# Substitutions in a minibinder against Cyanophyceae ferredoxin

Target, ferredoxin from Cyanophyceae: MMTESILTAVETTKETCIECHTICIDTLKYSKNHGGQHLDMAMMSMMRDCAEMCMMCVNMMNDGSEFMGNTCSLCAEMCDRTAMACEQMSNNATMRYCAAICRKCAEHCKAMALNSASYFRRASLITEDALLSR

Starting minibinder: NPYADLTPQQKVGAVDQDELHRRLSAQFDLVNELIAQGMPVDEINEKLGAIARKNSEELAGGDPELYAELLRLFTIDPQFVAVFAEMYAN

Modelled complex:
Amino acid sequence: MMTESILTAVETTKETCIECHTICIDTLKYSKNHGGQHLDMAMMSMMRDCAEMCMMCVNMMNDGSEFMGNTCSLCAEMCDRTAMACEQMSNNATMRYCAAICRKCAEHCKAMALNSASYFRRASLITEDALLSR
Amino acid sequence: NPYADLTPQQKVGAVDQDELHRRLSAQFDLVNELIAQGMPVDEINEKLGAIARKNSEELAGGDPELYAELLRLFTIDPQFVAVFAEMYAN
């Protein structure tokens, strides 16, 4: 059972993940609608994957998944890589705004991943100690 | 002014992204450092609020819509900080 404080942190991180999911999807739609702002196939894949990972984090937080910490760590890495790619789009303010939101999401997910050991201690018996070996 | 017709969110995208990322990352690094030093949560939140306002003012260049969006970006929820302090003490 999570403490009230842990539940609050989960809600804040969920809100940020939903924002990141939404901005990635909206940015893909924007790129499609503005012809000259095409993303290459690799970047479109990365943004789709980032959006999917953000929703996976939300779903795992909603379900109290024991894998929430690992998923947040991967989500943070994917959001940082997506942001870096968006930042390299010259003079595209929409892409750079998406990057800023992805950076915000990555920071929240990093913080959640680092602090998930308390959650796993209470969840008990999966007991792969990968998160604790850092 | 190539940015005159930008939405407030697009204005955020027009800000120096390296500087924006550096300032955002520094805020989270500071939270971790101040918690590790044992600073009271209320004092941490006061410092973070001042930093969020300063970052927003410096990057907004007097544009009130951009300021509001940057403040949303740079503001760390005080409850988020309180949770990290509790987790650290565990």
């Amino acid at each position: 059972m999570m403490t009230e404080s842990i539940l609050t942190a989960v809600e804040t991180t969920k809100e940020t993940c939903i924002e990141c999911h939404t901005i990635c999807i909206d940015t893909l739609k924007y790129s499609k609608n503005h012809g000259g702002q095409h993303l290459d196939m690799a970047m479109m894949s990365m943004m789709r994957d980032c959006a999917e990972m953000c929703m996976m984090c939300v779903n795992m937080m909603n379900d109290g998944s024991e894998f929430m910490g690992n998923t947040c760590s991967l989500c943070a890495e994917m959001c940082d890589r997506t942001a870096m790619a968006c930042e390299q789009m010259s003079n595209n303010a929409t892409m750079r705004y998406c990057a800023a939101i992805c950076r915000k999401c990555a920071e929240h997910c990093k913080a959640m991943a680092l602090n998930s050991a308390s959650y796993f201690r209470r969840a008990s018996l999966i007991t792969e100690d990968a998160l604790l070996s850092r | 002014n190539p940015y005159a017709d930008l939405t407030p969110q697009q204005k955020v995208g027009a800000v120096d992204q390296d500087e924006l990322h550096r300032r955002l990352s520094a805020q989270f690094d500071l939270v971790n450092e101040l918690i590790a030093q044992g600073m009271p949560v209320d004092e941490i939140n006061e410092k973070l609020g001042a930093i969020a306002r300063k970052n927003s003012e410096e990057l907004a260049g007097g544009d009130p819509e951009l300021y509001a969006e940057l403040l949303r970006l740079f503001t760390i929820d005080p409850q988020f900080v309180a949770v990290f302090a509790e987790m650290y003490a565990n």

All structures and effects on binding described here were predicted by a model, and none was measured in a laboratory.

## Step 1: G13I

G13I, in the binder's helix 1, ranked far worse than the starting design, which remained the baseline. The glycine backbone had hydrogen-bonded to target R96. With isoleucine, the binder could not be placed reliably, so no new contacts were available to explain the drop.

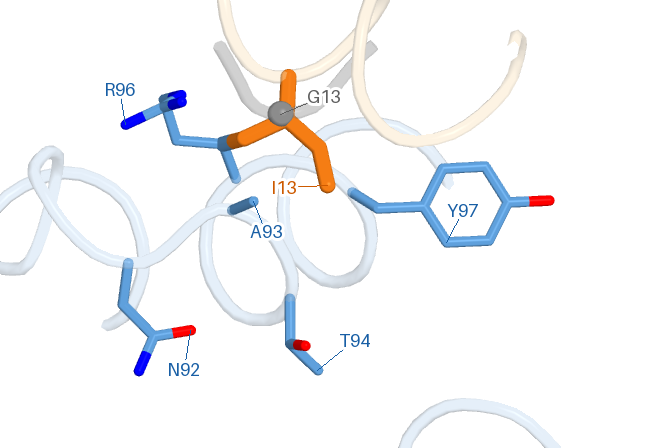
G13I near target A93, R96 and Y97, with the old residue in gray, the new one in orange and target residues in blue. Throughout, dashed lines are the polar contacts of just the one model drawn; the text goes by what most predictions agree on, which may be fewer bonds.

## Step 2: Q9R and L24F

Pairing Q9R in helix 1 with L24F in helix 2 lowered predicted affinity. R9 lay against target Y97, as glutamine had. F24 kept leucine's contact with target K104 but lost R103, while binder L20 and L73 both lost target A100. The larger ring may have disturbed nearby packing, although neither substitution was tested alone.

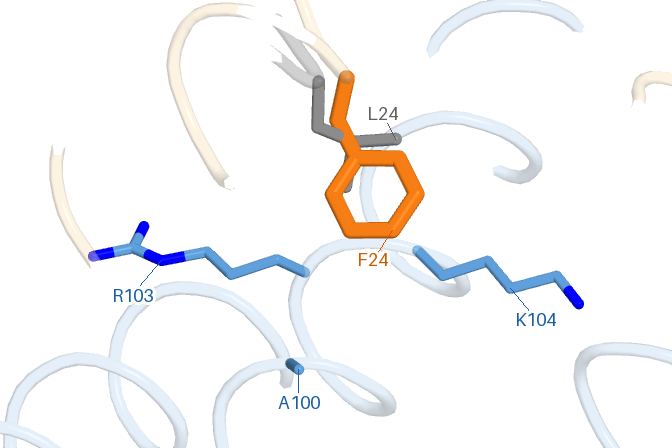
L24F with target A100, R103 and K104.

## Step 3: L24Y

L24Y was far inferior to the baseline by the score. Leucine had rested against target R103 and K104, whereas tyrosine yielded no trustworthy complex. A rigid aromatic ring probably fitted poorly against these long side chains.

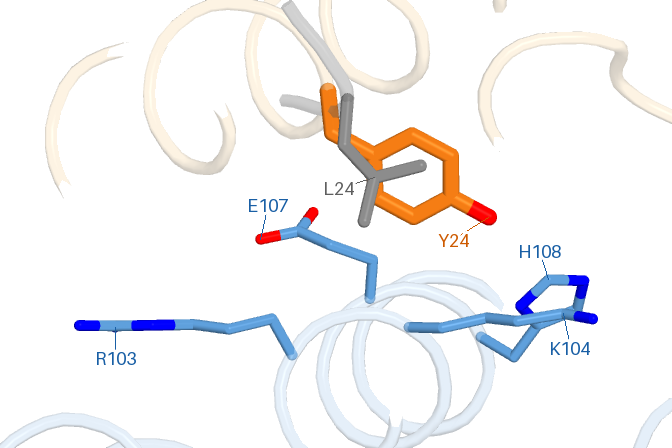
L24Y beside target R103, K104, E107 and H108.

## Step 4: H21D

Predicted affinity was much lower with H21D in helix 2. Histidine had packed against target R103, and the variant had no dependable binding mode. Although aspartate can pair with arginine, the result suggested that the ring's packing surface mattered more than an opposite charge.

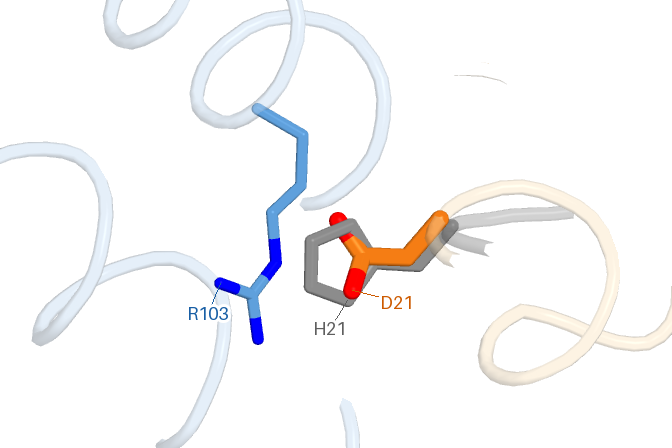
H21D next to target R103.

## Step 5: L24E

L24E ranked far worse, and the binder's position on the target became uncertain. Leucine's partners, target R103 and K104, carry positive charges at the ends of hydrocarbon stems. Leucine presumably covered those stems in a way that a charged glutamate could not.

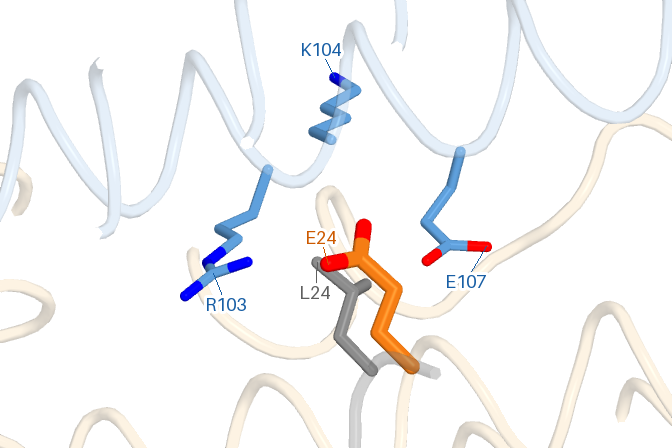
L24E with target R103, K104 and E107.

## Step 6: F84L

F84L, in helix 5, was far superior by the score and became the baseline. Leucine touched target A111 and N115, just as phenylalanine had. Elsewhere, binder F28 gained target A111, and binder N32 reached target L114 and hydrogen-bonded to N115, while binder M87 lost its contact with N115. The smaller hydrophobic side chain may have let helix 2 settle closer to the target.

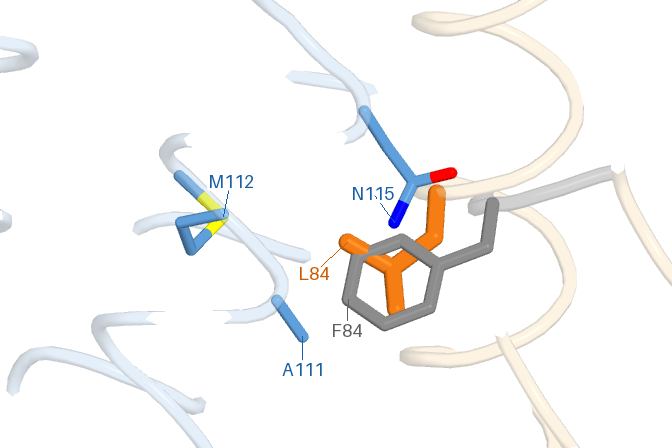
F84L against target A111, M112 and N115.

## Step 7: Q17P and V31M

Together, Q17P and V31M in helix 2 ranked better, and both were carried forward. Proline kept the contacts that glutamine made with target E87 and R96. M31 grazed target A111, where valine had made no stable contact, and binder Q10 lost its hydrogen bond to target T94. Proline may have stiffened the start of the helix, but its contribution could not be separated from methionine's.

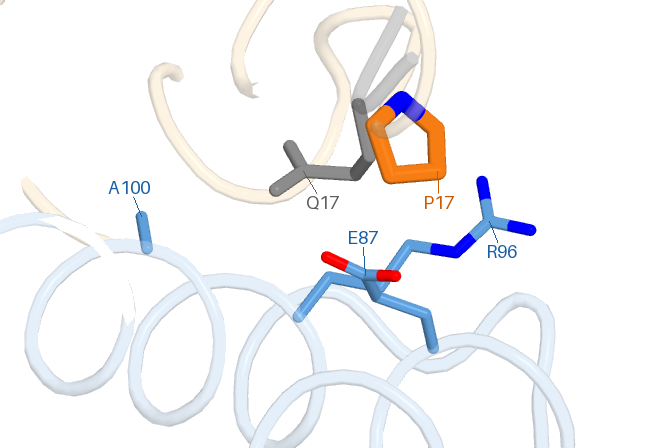
Q17P near target E87, R96 and A100.

## Step 8: L73Y

With L73Y in helix 4, predicted affinity fell sharply. Leucine had sat against target A100 and K104, but tyrosine met R96 instead. Binder D77 lost target T12, and binder D18 no longer lay near the similarly charged target E87. These scattered changes suggested that the bulky ring had shifted the whole binder.

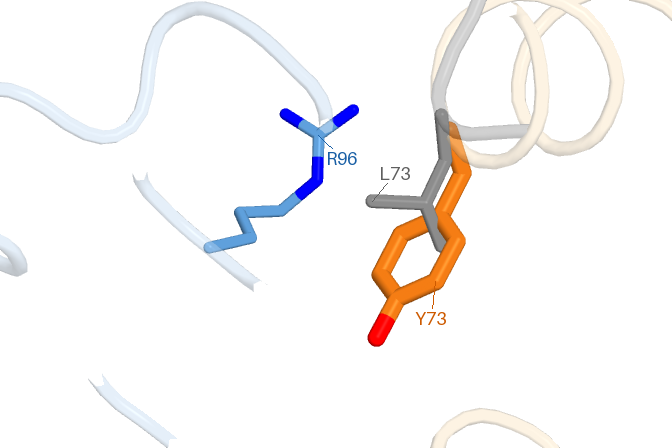
L73Y and target R96, with the old binder overlaid on the new pose.

## Step 9: G13V

G13V ranked level with the baseline and was not kept. Glycine had only brushed target A93, R96 and Y97, whereas V13 packed against them and made a backbone hydrogen bond to R96. Binder Y3, F80 and V83 gained target A93, A9 and S5, respectively. Binder Q9 and Q10 lost target Y97 and A93, which may have cancelled the gains.

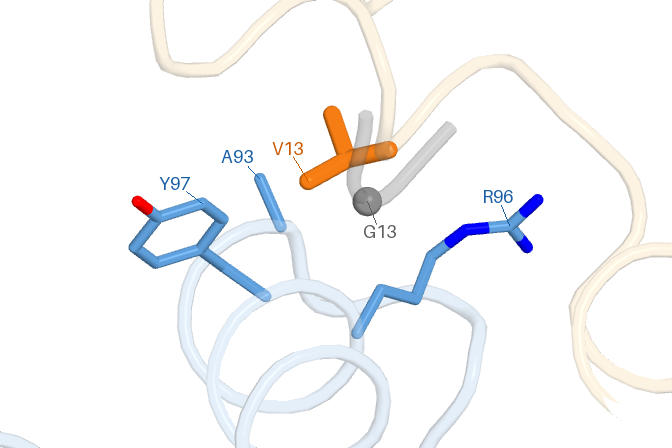
G13V with target A93, R96 and Y97.

## Step 10: Q10I

Predicted affinity hardly moved with Q10I in helix 1, so the baseline stood. Glutamine's contact with target A93 gave way to isoleucine's with target Y97, apparently an even trade.

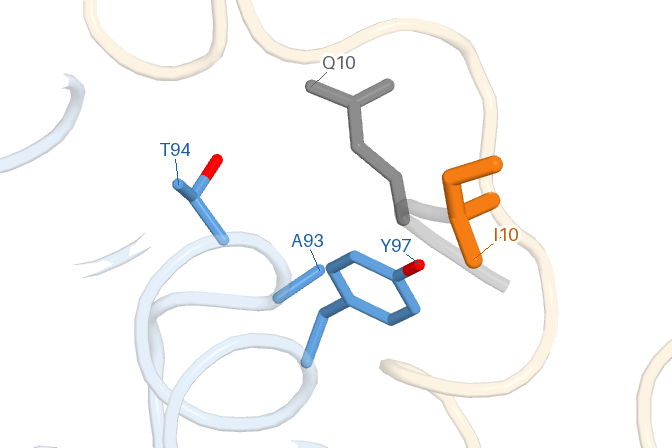
Q10I beside target A93, T94 and Y97.

## Step 11: G13Y and R72D

The combination of G13Y and the helix 4 substitution R72D was inferior by the score. Y13 lay against target A93 and R96, with a backbone hydrogen bond to the latter, while binder Q10 lost A93. R72 had formed a salt bridge with target E19 and a hydrogen bond to Y97, despite sitting near the target's positive K104. D72 only skimmed K104. Losing those polar links may have outweighed any relief from repulsion, though tyrosine could also have been responsible.

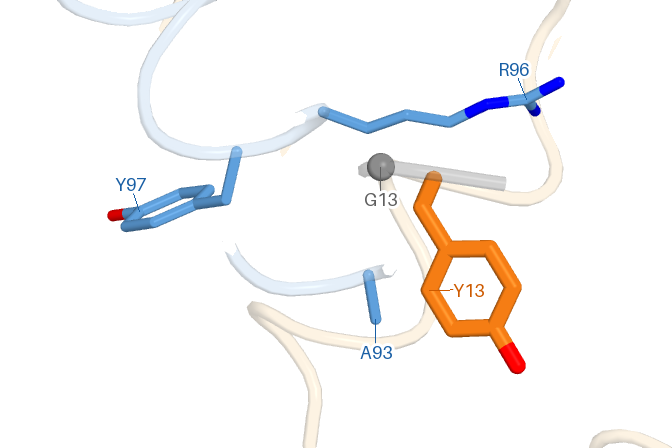
G13Y near target A93, R96 and Y97.

## Step 12: Y88R

Y88R, in helix 5, scored about the same as the baseline and was set aside. Arginine replaced tyrosine's faint contact with target N115 with a hydrogen bond. Such bonds compete with water, which may explain the lack of benefit.

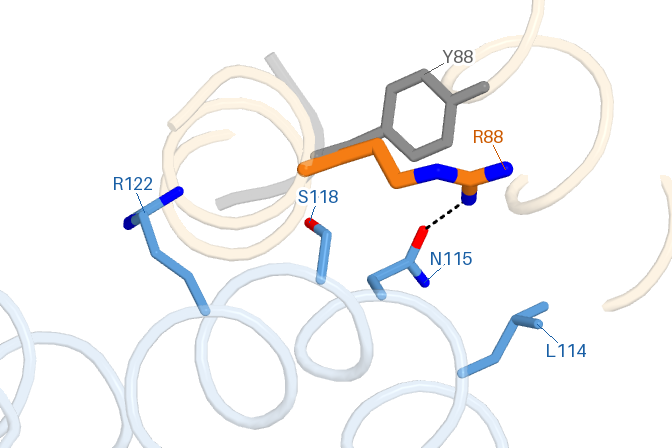
Y88R with target L114, N115, S118 and R122.

## Step 13: N90M

N90M, in the binder's terminal loop, left the ranking essentially unchanged and was not adopted. Asparagine had scarcely reached target R122. M90 made a backbone hydrogen bond to it and packed against target M2 and Y119, but contacts at a presumably mobile chain end may have been worth little.

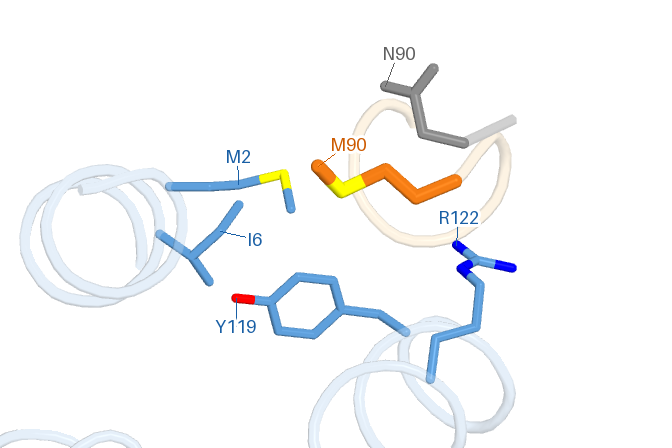
N90M among target M2, I6, Y119 and R122.

## Step 14: Y88Q

Y88Q roughly tied with the baseline, which was retained. Tyrosine had lightly touched target N115, and glutamine made similarly marginal contacts with target L114, N115, S118 and R122. As with arginine, side-chain identity seemed to matter little here.

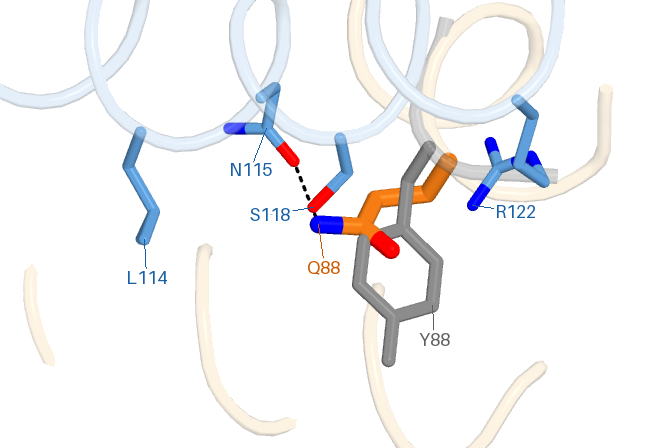
Y88Q near target L114, N115, S118 and R122.

## Step 15: V12R

The helix 1 substitution V12R ranked far worse. Valine had leaned on target Y97, and with arginine no credible bound arrangement emerged. A long, charged side chain probably could not reproduce that compact hydrophobic contact.

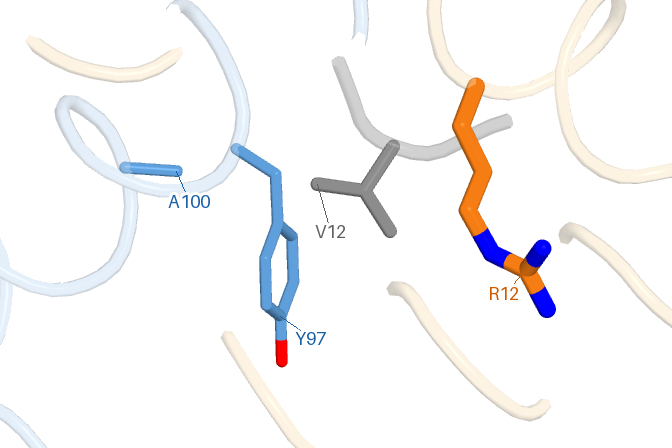
V12R with target Y97 and A100, the variant superimposed on the earlier design's pose.

## Step 16: G13K

G13K gave lower predicted affinity. In place of glycine's light contacts, K13 packed against target N91, A93 and R96, hydrogen-bonded to the N91 backbone, and bonded through its own backbone to R96. Binder H21 and E69 gained hydrogen bonds to target R103 and Y97, and binder Q79 reached target T8. However, binder L73 lost target K104, and binder D77 lost both packing and a hydrogen bond with target T12. These mixed changes did not clearly explain the decline.

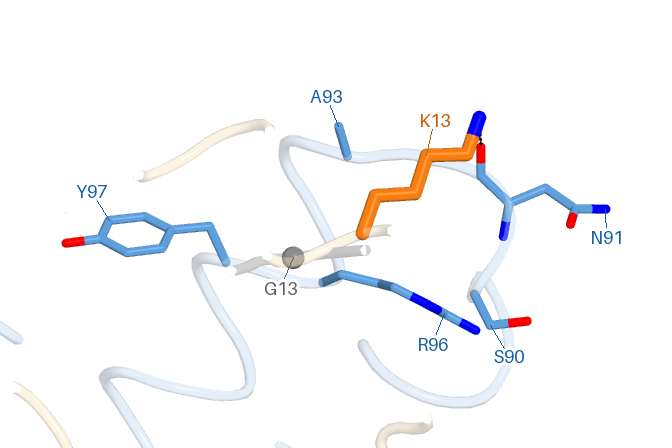
G13K beside target N91, A93, R96 and Y97.

## Step 17: V83G

V83G, in helix 5, was superior by the score and became the baseline. Valine had pressed on target A9, while glycine only grazed S5, I6 and A9. Binder Q79 and F80 gained packing with target T8 and A9, and binder E86 hydrogen-bonded to target T3, although binder D77 lost its hold on target T12. Glycine usually costs helix stability, but removing the side chain may have let neighboring residues approach the target.

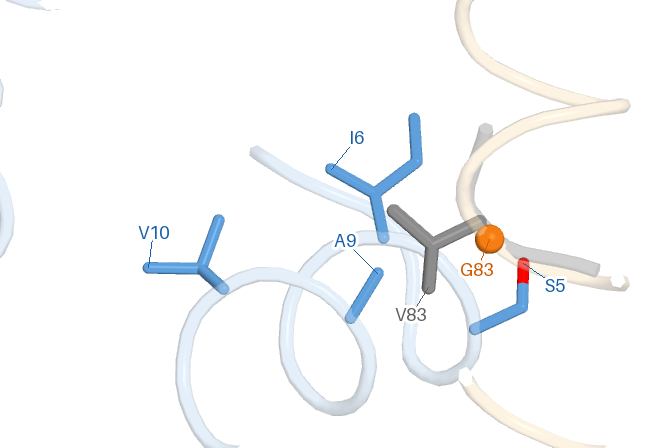
V83G facing target S5, I6, A9 and V10.

## Step 18: L84M

L84M made no appreciable difference to predicted affinity, and leucine stayed. Both residues contacted target A111, M112 and N115. Binder M87 gained packing with N115, while binder Y88 lost its backbone-to-backbone hydrogen bond to that residue. Flexible methionine appeared to suit the space about as well as leucine.

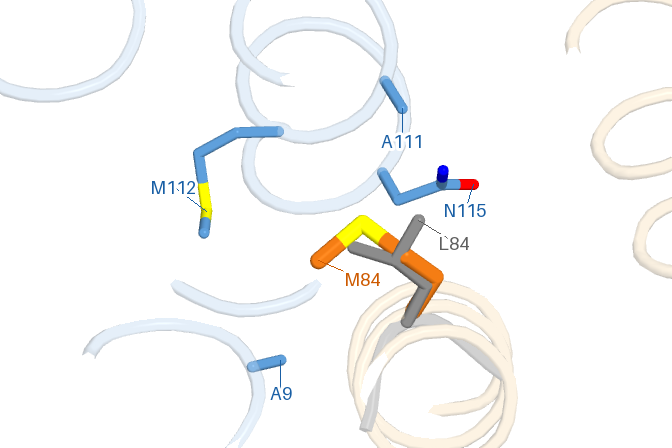
L84M against target A111, M112 and N115.

## Step 19: E86T

E86T, also in helix 5, ranked about even with the baseline and was not carried forward. Threonine kept glutamate's contact with target I6 but lost the packing and hydrogen bond with T3, suggesting that those links added little.

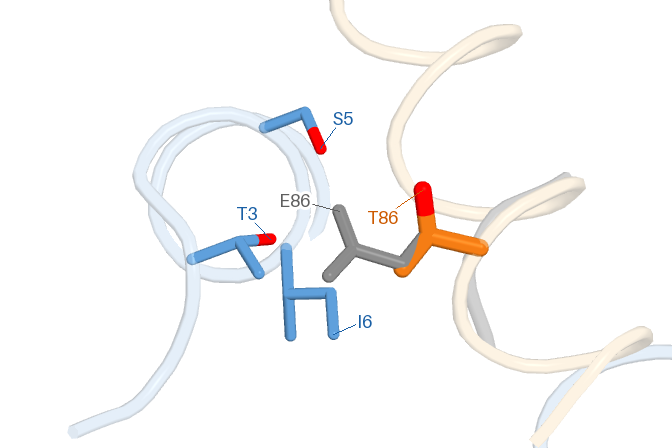
E86T with target T3, S5 and I6.

## The best design and what the target favors

The best design carried Q17P, V31M, V83G and F84L. It ranked far better than the start, and its interface was predicted with confidence.

Final sequence: NPYADLTPQQKVGAVDPDELHRRLSAQFDLMNELIAQGMPVDEINEKLGAIARKNSEELAGGDPELYAELLRLFTIDPQFVAGLAEMYAN

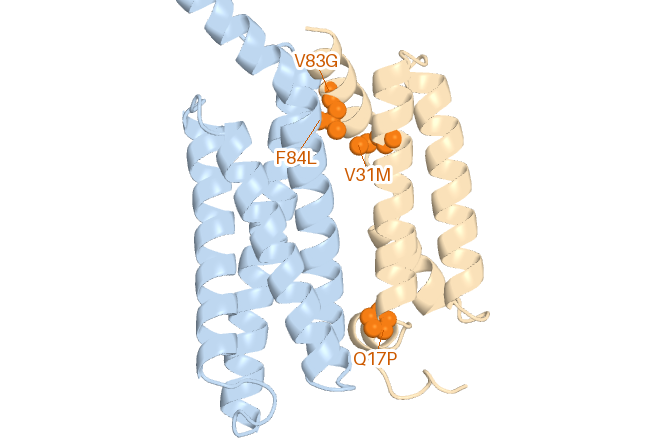
The final complex, with the target in pale blue, the binder in pale orange and side chains that differ from the start as orange spheres.

The predictions favored compact hydrophobic side chains against the target's helices: binder V12 on target Y97, L24 on R103 and K104, and L73 on A100 and K104. Binder H21 was preferred to aspartate against target R103. Binder L20, F28, N32, F80 and M87 also formed part of the modelled interface but were never varied.

In the binder's helix 5, the predictions favored less bulk, with glycine at 83 and leucine or methionine at 84. P17 and M31 were supported only as a pair. Binder positions 10, 86, 88 and 90 tolerated the replacements tried, and position 13 did best with glycine or valine.

The predictions argued against tyrosine at binder positions 24 and 73, isoleucine or lysine at 13, and arginine at 12. They also disfavored acidic residues at 21 and 24, even opposite positive target residues, where preserving packing appeared to matter more than matching charge.